# Side-chain replacements in a helical minibinder against a HicB family protein

The starting design was a 68-residue minibinder that laid two helices against a HicB family toxin-antitoxin protein from an Actinomycetes bacterium. All structures and outcomes described here were predicted by computer, and none was measured.

Target sequence: MAKFIVEVYRDGKWWMADIAKLDLLTQARRLADIEHAAREAIAVTLDVDSRDCEIEIRMRPISEIDVDTMRAEIRRVHEAASVLEREATVKSKELTQRLAQAGVPLRDIGTIIGFSHQRAHQLLER

Starting binder sequence: MAEEVERLAEKYARAFKKLLRRVRRLARKLAPAGASDEVKEAIFRIQRLLRRVVRDLQRLVRELRAAQ

Structure prediction before any mutation:
Amino acid sequence: MAKFIVEVYRDGKWWMADIAKLDLLTQARRLADIEHAAREAIAVTLDVDSRDCEIEIRMRPISEIDVDTMRAEIRRVHEAASVLEREATVKSKELTQRLAQAGVPLRDIGTIIGFSHQRAHQLLER
Amino acid sequence: MAEEVERLAEKYARAFKKLLRRVRRLARKLAPAGASDEVKEAIFRIQRLLRRVVRDLQRLVRELRAAQ
């Protein structure tokens, strides 16, 4: 299945999609619709099912704002935060288990760690 | 009969794809030429209509082949 680069940019009220490899240009009013418009244009051109079209969206800078680079940085920060959140969950589970073994009631464990009784119970069900 | 309809649908799909290519090339010139939003809207509407025609002809061909 061929993969096509779709270059997306603003032109007035329109979002434009340029697929240079196929000499295609299409458009949509809303950014949310541009992927579908591009798939349909490619499918018509190649006479294939649109579900068989694999595309990669790349955005042209908007007023010198490099959206793709900034989104990539946001994604990296979000991924790092997810790792830290998982680590916090592991540590919370360990503490919950040790407090439970020491005879601390689940309600009090939740108070110590700062989450609900139900959450403490879930961590023990490993 | 199905064979002849399939052949004609393929022929017309190709013809409309050629026209669609021409309209697409015109659409590429609209921004550099400073075309108004009304002109862009008209050309983009024509482009969408032609794409729909080609898509429907291609679908017809696929349906006729699947029936064999």
């Amino acid at each position: 299945m061929a993969k096509f680069i779709v270059e997306v940019y603003r032109d007035g009220k329109w979002w434009m999609a340029d697929i240079a490899k196929l000499d295609l240009l299409t458009q949509a009013r809303r950014l949310a619709d541009i992927e579908h418009a591009a798939r349909e244009a490619i499918a018509v051109t190649l006479d294939v099912d649109s579900r068989d079209c694999e595309i990669e969206i790349r955005m042209r800078p908007i007023s010198e704002i490099d959206v793709d680079t900034m989104r990539a940085e946001i994604r990296r920060v979000h991924e790092a935060a997810s790792v830290l959140e998982r680590e916090a969950t592991v540590k919370s589970k360990e503490l919950t288990q040790r407090l439970a073994q020491a005879g601390v009631p689940l309600r009090d464990i939740g108070t110590i760690i700062g989450f609900s009784h139900q959450r403490a119970h879930q961590l023990l069900e490993r | 009969m199905a064979e002849e309809v399939e052949r004609l649908a393929e022929k017309y799909a190709r013809a409309f794809k050629k026209l669609l290519r021409r309209v697409r090339r015109l659409a590429r010139k609209l921004a550099p030429a400073g075309a108004s939003d009304e002109v862009k809207e008209a050309i983009f509407r024509i482009q969408r209509l032609l794409r729909r025609v080609v898509r429907d002809l291609q679908r017809l061909v696929r349906e006729l082949r699947a029936a064999q």

The binder's first helix placed K17 against target T45, while R24 and R28 reached the target strand bearing D23, L24 and L25. On the second helix, F44 rested on target W14, M16 and Q27, and Q47 hydrogen-bonded to that strand region. Binder R51, V54, R55 and Q58 lined the target helix around V44. Salt bridges joined binder K40 to target D11 and binder R62 to target D47.

Each design was built from the best one so far, called the reference, and compared with it. Replacements always refer to the binder.

## R28→M + D37→L + Q58→S

The predicted call on R28→M + D37→L + Q58→S was worse, and the starting design remained the reference. R28 had formed salt bridges with target D18 and D23, Q58 had hydrogen-bonded to the backbone of target V44, and D37 had only grazed target K13. The design could not be placed reliably on the target. Methionine's lack of charge and serine's short reach were both plausible causes, but the effects could not be separated.

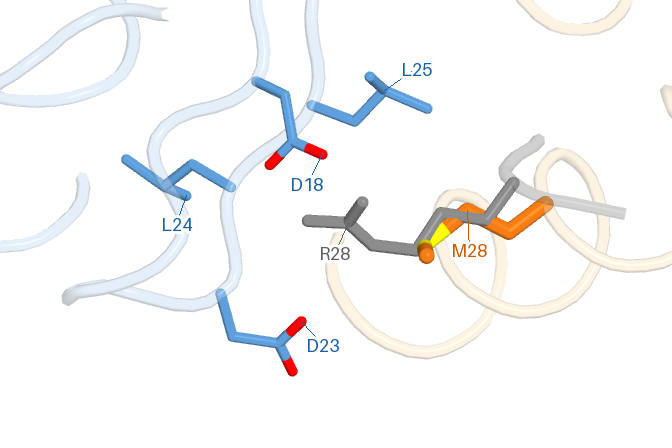
R28→M, overlaid on the earlier pose, near target D18, D23, L24 and L25, with the old side chain in gray, the new one in orange and target residues in blue. Throughout, dashed lines are the polar contacts of just the one model drawn; the text goes by what most predictions agree on, which may be fewer bonds.

## R28→Y + R51→H + Q58→K

Given R28→Y + R51→H + Q58→K, predicted binding dropped, and the design was set aside. It again gave up the charge at 28 and the glutamine at 58, along with R51, which had hydrogen-bonded to target T26 and lain against target E40, A41 and V44. No dependable pose emerged, so the new side chains could not be assessed individually.

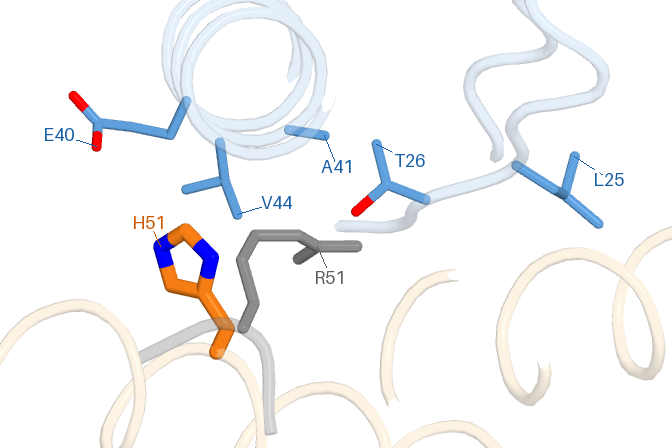
R51→H beside target L25, T26, E40, A41 and V44.

## K11→G

K11→G amounted to a neutral change in the prediction and was not retained. Neither lysine nor glycine at this first-helix position made lasting contact with the target. Glycine usually destabilizes helices, but no such cost was apparent here.

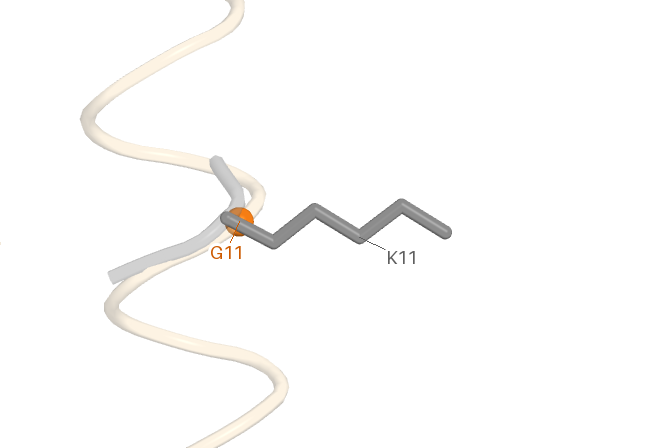
K11→G, with no target residue near enough to be drawn.

## R51→T

R51→T was a probable improvement in modelled binding and became the reference. Threonine kept contact with target E40 and V44 but gave up arginine's contact with target A41 and its hydrogen bond to target T26. On the first helix, binder R24 exchanged a hydrogen bond to the target D23 backbone for one to target T45, and binder R28 lost its bond to the target L24 backbone. A compact residue may have let the helices settle more comfortably, although the contacts alone did not explain the gain.

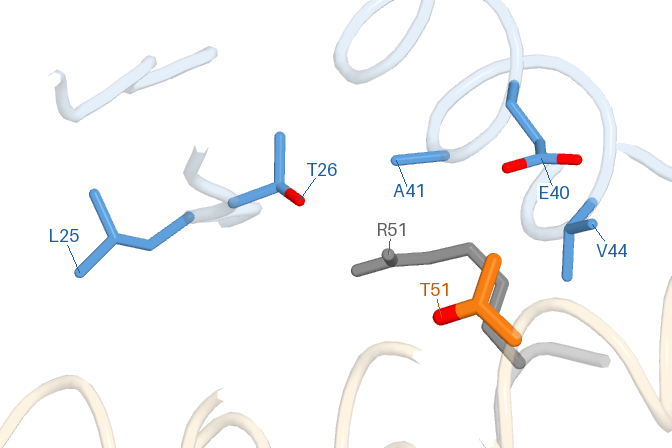
R51→T among target L25, T26, E40, A41 and V44.

## R24→P + A31→R + Q47→I

Applying R24→P + A31→R + Q47→I yielded a binder predicted to be looser, and it was discarded. R24 had touched target L24 and bonded to target T45, Q47 had bonded to the target L25 backbone, and A31 had lain at the fringe of target D11. The resulting pose was too uncertain to interpret. Proline disrupts helices and an isoleucine side chain cannot hydrogen-bond, so either might have contributed, as might the added bulk at 31.

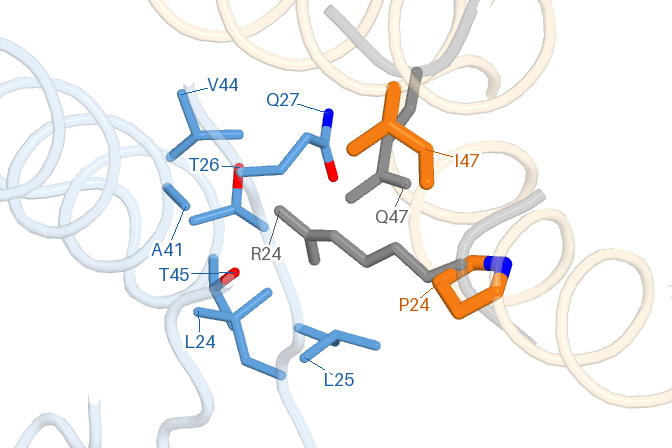
R24→P and Q47→I, overlaid on the earlier pose, near target L24, L25, T26, Q27, A41, V44 and T45.

## R55→E

The modelled interaction suffered with R55→E, so arginine stayed. On the second helix, R55 had lain against target E40 and V44 and formed a salt bridge with that glutamate. The new design had no trustworthy pose. Reversing the charge presumably turned attraction to target E40 into repulsion.

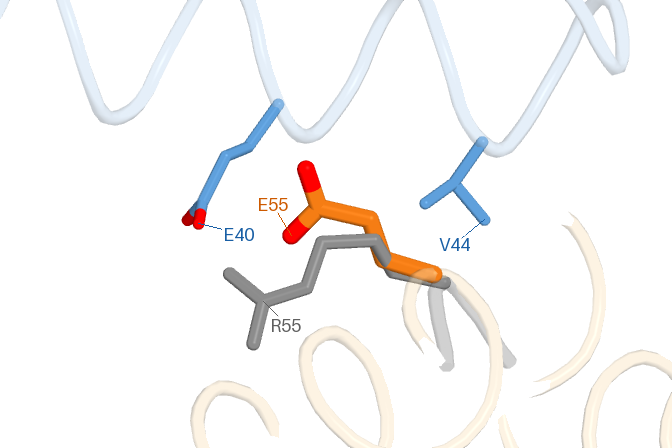
R55→E next to target E40 and V44.

## A27→V + T51→E + R52→D

For A27→V + T51→E + R52→D, the predicted call was no appreciable difference, and the reference stood. Valine reached target L25, which alanine had not, whereas E51 only skimmed target T26, A41 and V44 in place of threonine's firmer contacts. Position 52 stayed clear of the target, and binder R48 gained a hydrogen bond to the target Q27 backbone. Gains and losses may have cancelled.

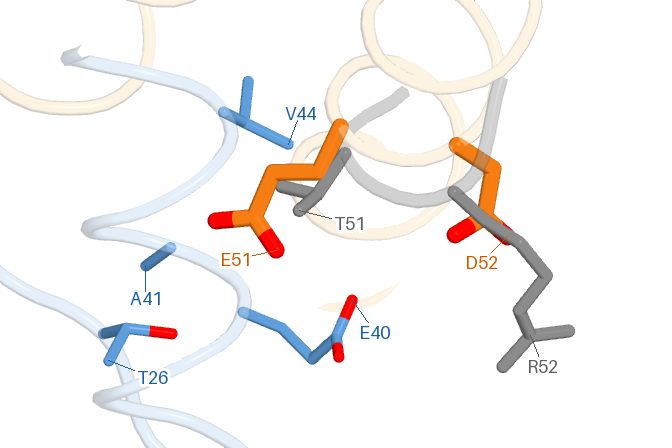
T51→E and R52→D near target T26, E40, A41 and V44.

## D37→E

Predicted binding rose with D37→E, which was carried forward. Aspartate on the second helix had made no persistent contact in the reference, while glutamate brushed target D11, G12, K13 and W14. The extra methylene probably brought the negative charge closer to target K13, though such light contacts made this explanation tentative.

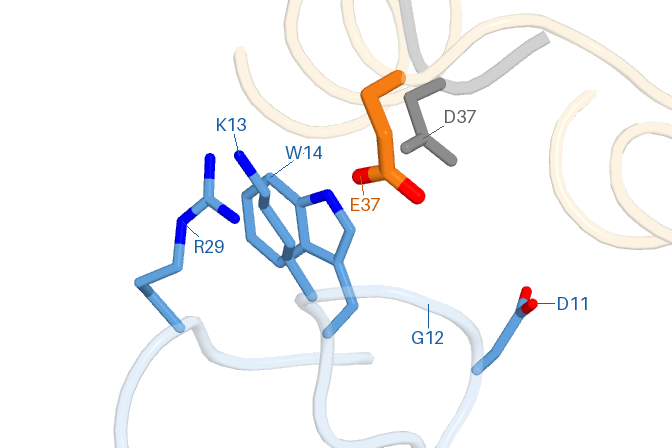
D37→E near target D11, G12, K13, W14 and R29.

## F44→L

F44→L was a large predicted setback and was rejected. Phenylalanine had covered target W14, M16 and Q27, and with leucine the binder could no longer be positioned with confidence. Since leucine is also hydrophobic, this patch appeared to require the breadth and flat face of an aromatic ring.

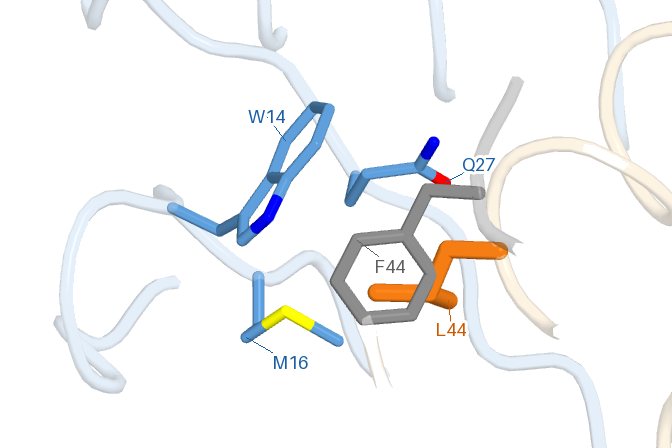
F44→L facing target W14, M16 and Q27.

## E37→Y

E37→Y was a probable impairment of modelled binding, and glutamate was kept. Tyrosine made fuller contact than glutamate with target K13 and W14 and hydrogen-bonded to target R29, but binder E41 lost a salt bridge to that arginine. Beside these basic target residues, a well-placed negative charge seemed to be worth more than additional contact area.

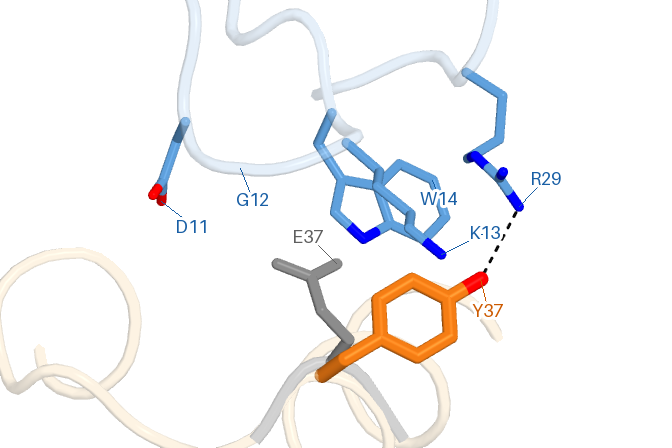
E37→Y near target D11, G12, K13, W14 and R29.

## K17→V

K17→V yielded a binder expected to be looser than the reference and went no further. Lysine had rested on target T45 and hydrogen-bonded to the backbone of target V44 and T45, where exposed carbonyls at a helix end would suit a positive donor. Valine, short and nonpolar, scarcely reached target V44, and binder R55 also lost its close fit against target E40. The missing hydrogen bonds were the likeliest cause.

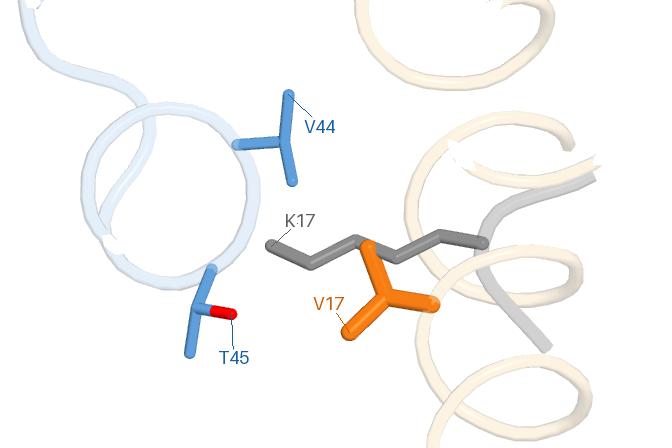
K17→V opposite target V44 and T45.

## A27→V + R28→K + I46→L

The predicted interaction benefited from A27→V + R28→K + I46→L, and this design became the reference. V27 again added a hydrophobic contact with target L25. K28 preserved the salt bridge to target D23 and the contact with target L25, although the bridge to target D18 was lost. Position 46 remained outside the interface, and binder R24 gained a hydrogen bond to the target A41 backbone. Better coverage of target L25 may have helped, but no replacement could be credited alone.

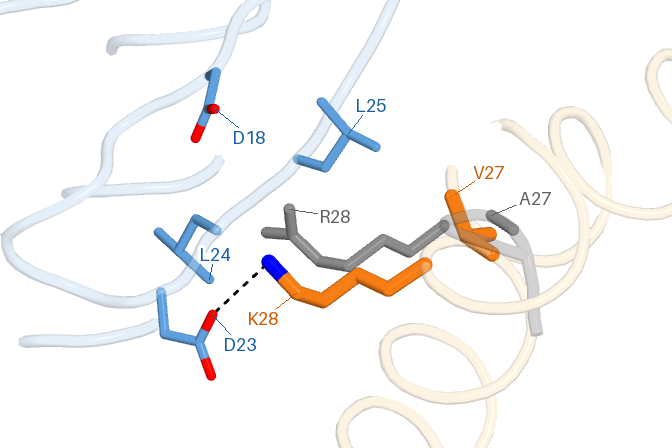
R28→K and A27→V beside target D18, D23, L24 and L25.

## R24→N + L30→A + A31→V

The predicted call on R24→N + L30→A + A31→V was better, and all three were carried forward. N24 stayed against target L24 without arginine's hydrogen bonds to target A41 and T45. V31 settled onto target L25, which alanine had only grazed, while position 30 made no lasting contact before or after. Binder Q47 gained contact with target T26 and binder R48 bonded to target Q27, though binder R55 left target V44. A snugger fit along the target strand was a plausible result of the combination.

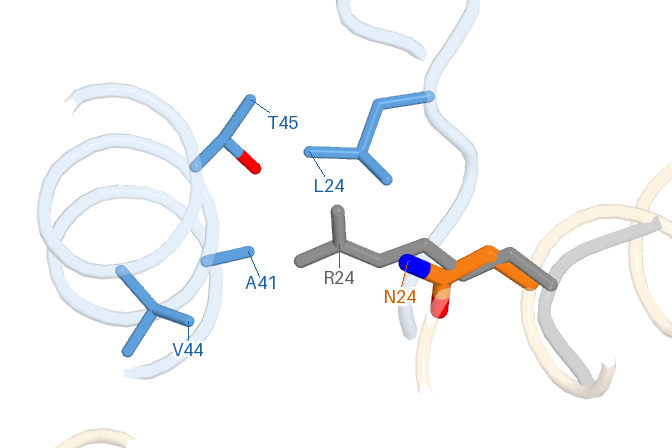
R24→N near target L24, A41, V44 and T45.

## V31→A + F44→N + R48→T

Given V31→A + F44→N + R48→T, predicted binding dropped sharply, and the reference was unchanged. A31 withdrew from target L25, and T48 lost arginine's hydrogen bond to target Q27. N44 still touched target W14 and Q27 and bonded to the latter's backbone, but no longer covered target M16. The pose shifted, giving binder K40 new contacts and moving a hydrogen bond of binder Q47 from target Q27 to T26. Loss of the aromatic ring was a likely contributor, given the earlier leucine result, though it was not isolated here.

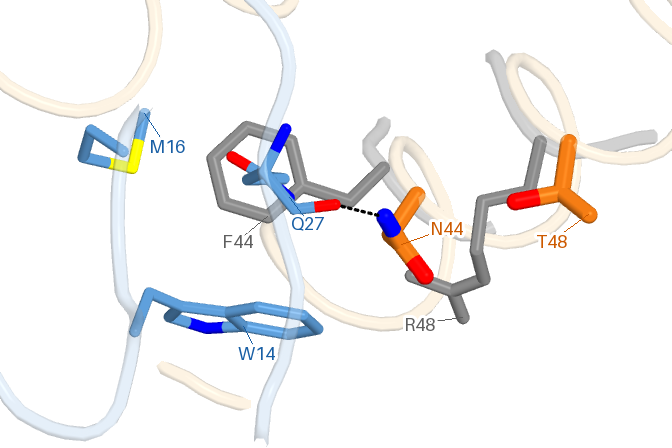
F44→N and R48→T facing target W14, M16 and Q27.

## R48→H

R48→H came out as a predicted setback and was not adopted. Arginine had hydrogen-bonded to target Q27, and histidine lay against the same residue, bonding to both its side chain and its backbone. Binder V31 and T51 gained contacts with target M16 and V44, respectively, while binder E37 lost its contact with target K13. These mostly richer contacts did not account for the decline.

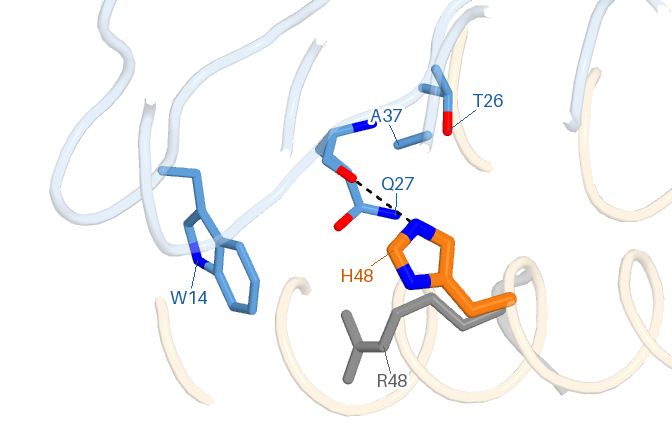
R48→H near target W14, T26, Q27 and A37.

## K40→Y + R55→S + Q58→S

K40→Y + R55→S + Q58→S was a probable impairment of modelled binding, and a large one, so it was discarded. Y40 lay against target D11 and W14, but offered the aspartate a hydrogen bond in place of lysine's salt bridge. S55 lost the bridge to target E40, and S58 lost the bond to the target V44 backbone. New salt bridges from binder E37 to target R29 and from binder R52 to target E40 evidently did not compensate. The combined loss of charge and reach was the likely reason.

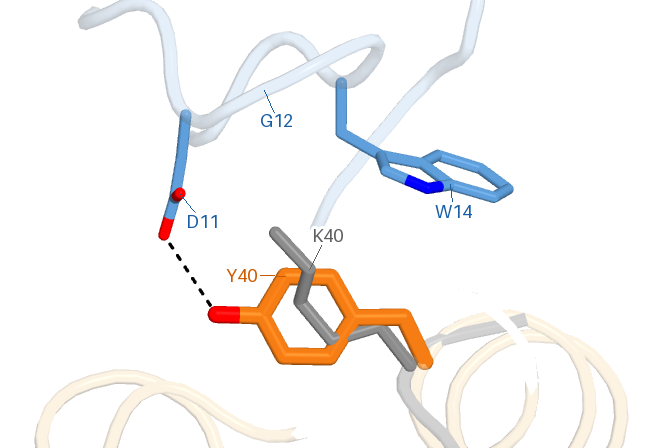
K40→Y beside target D11, G12 and W14.

## Q47→Y + R55→Y + Q58→R

Q47→Y + R55→Y + Q58→R yielded a binder predicted to be much looser, and it was not kept. Y47 touched target T26 but lost glutamine's hydrogen bonds to target L25 and Q27. Y55 exchanged the salt bridge to target E40 for contact with target V44. R58 retained the bond to the target V44 backbone and added a bridge to target D47. Binder N24 gained backbone hydrogen bonds, whereas binder K17, V31 and R48 lost interactions. The polar contacts surrendered at 47 and 55 were the more obvious suspects.

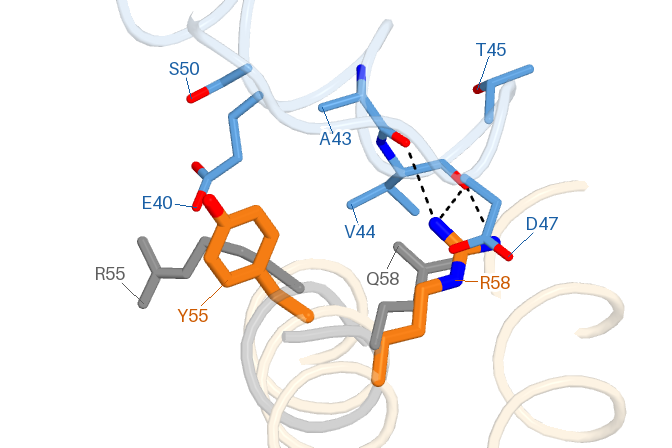
Q58→R and R55→Y along target E40, A43, V44, T45, D47 and S50.

## V31→L

The modelled interaction suffered with V31→L, and valine was retained. Leucine kept valine's contact with target L25 and also reached target M16. Its greater length may have crowded this part of the sheet, but the contacts gave no clear explanation.

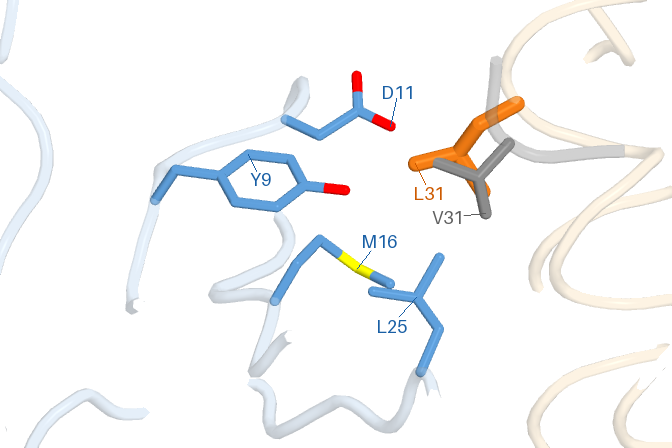
V31→L near target Y9, D11, M16 and L25.

## The final design and the target's preferences

The best design was the reference established by R24→N + L30→A + A31→V, which also carried R51→T, D37→E and A27→V + R28→K + I46→L. Its interface was modelled with confidence, and its predicted binding was far better than that of the starting design.

Final binder sequence: MAEEVERLAEKYARAFKKLLRRVNRLVKKAVPAGASEEVKEAIFRLQRLLTRVVRDLQRLVRELRAAQ

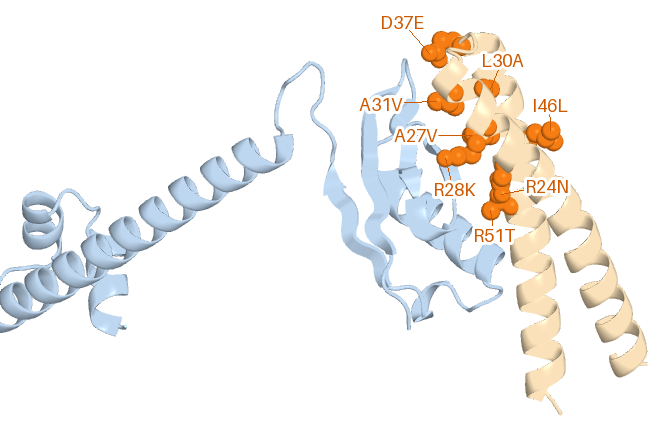
The final complex, with the target in pale blue, the binder in pale orange and the side chains that differ from the start as orange spheres.

The predictions favored a hydrophobic center with a closely matched polar rim. At the center, binder F44 covered target W14, M16 and Q27, and V27 and V31 met target L25, although both valines entered as parts of combinations. Compact threonine was preferred to arginine at binder position 51.

Around the rim, single replacements supported a long positive donor at 17 for the backbone of target V44 and T45, glutamate at 37 near target K13, arginine at 48 beside target Q27, and arginine at 55 opposite target E40. Combined replacements suggested, less firmly, keeping positive charges at 28 and 40 for target D23 and D11, and glutamines at 47 and 58 for the target backbone. Binder V54 and R62 met target V44 and D47 but were never varied.

The predictions argued against removing the ring at 44, placing an acid at 55, swapping the lysine at 17 for a short nonpolar residue, or enlarging the valine at 31. They also gave no support to adding contacts for their own sake, since Y37, H48 and L31 each engaged the target more extensively and each lowered predicted binding.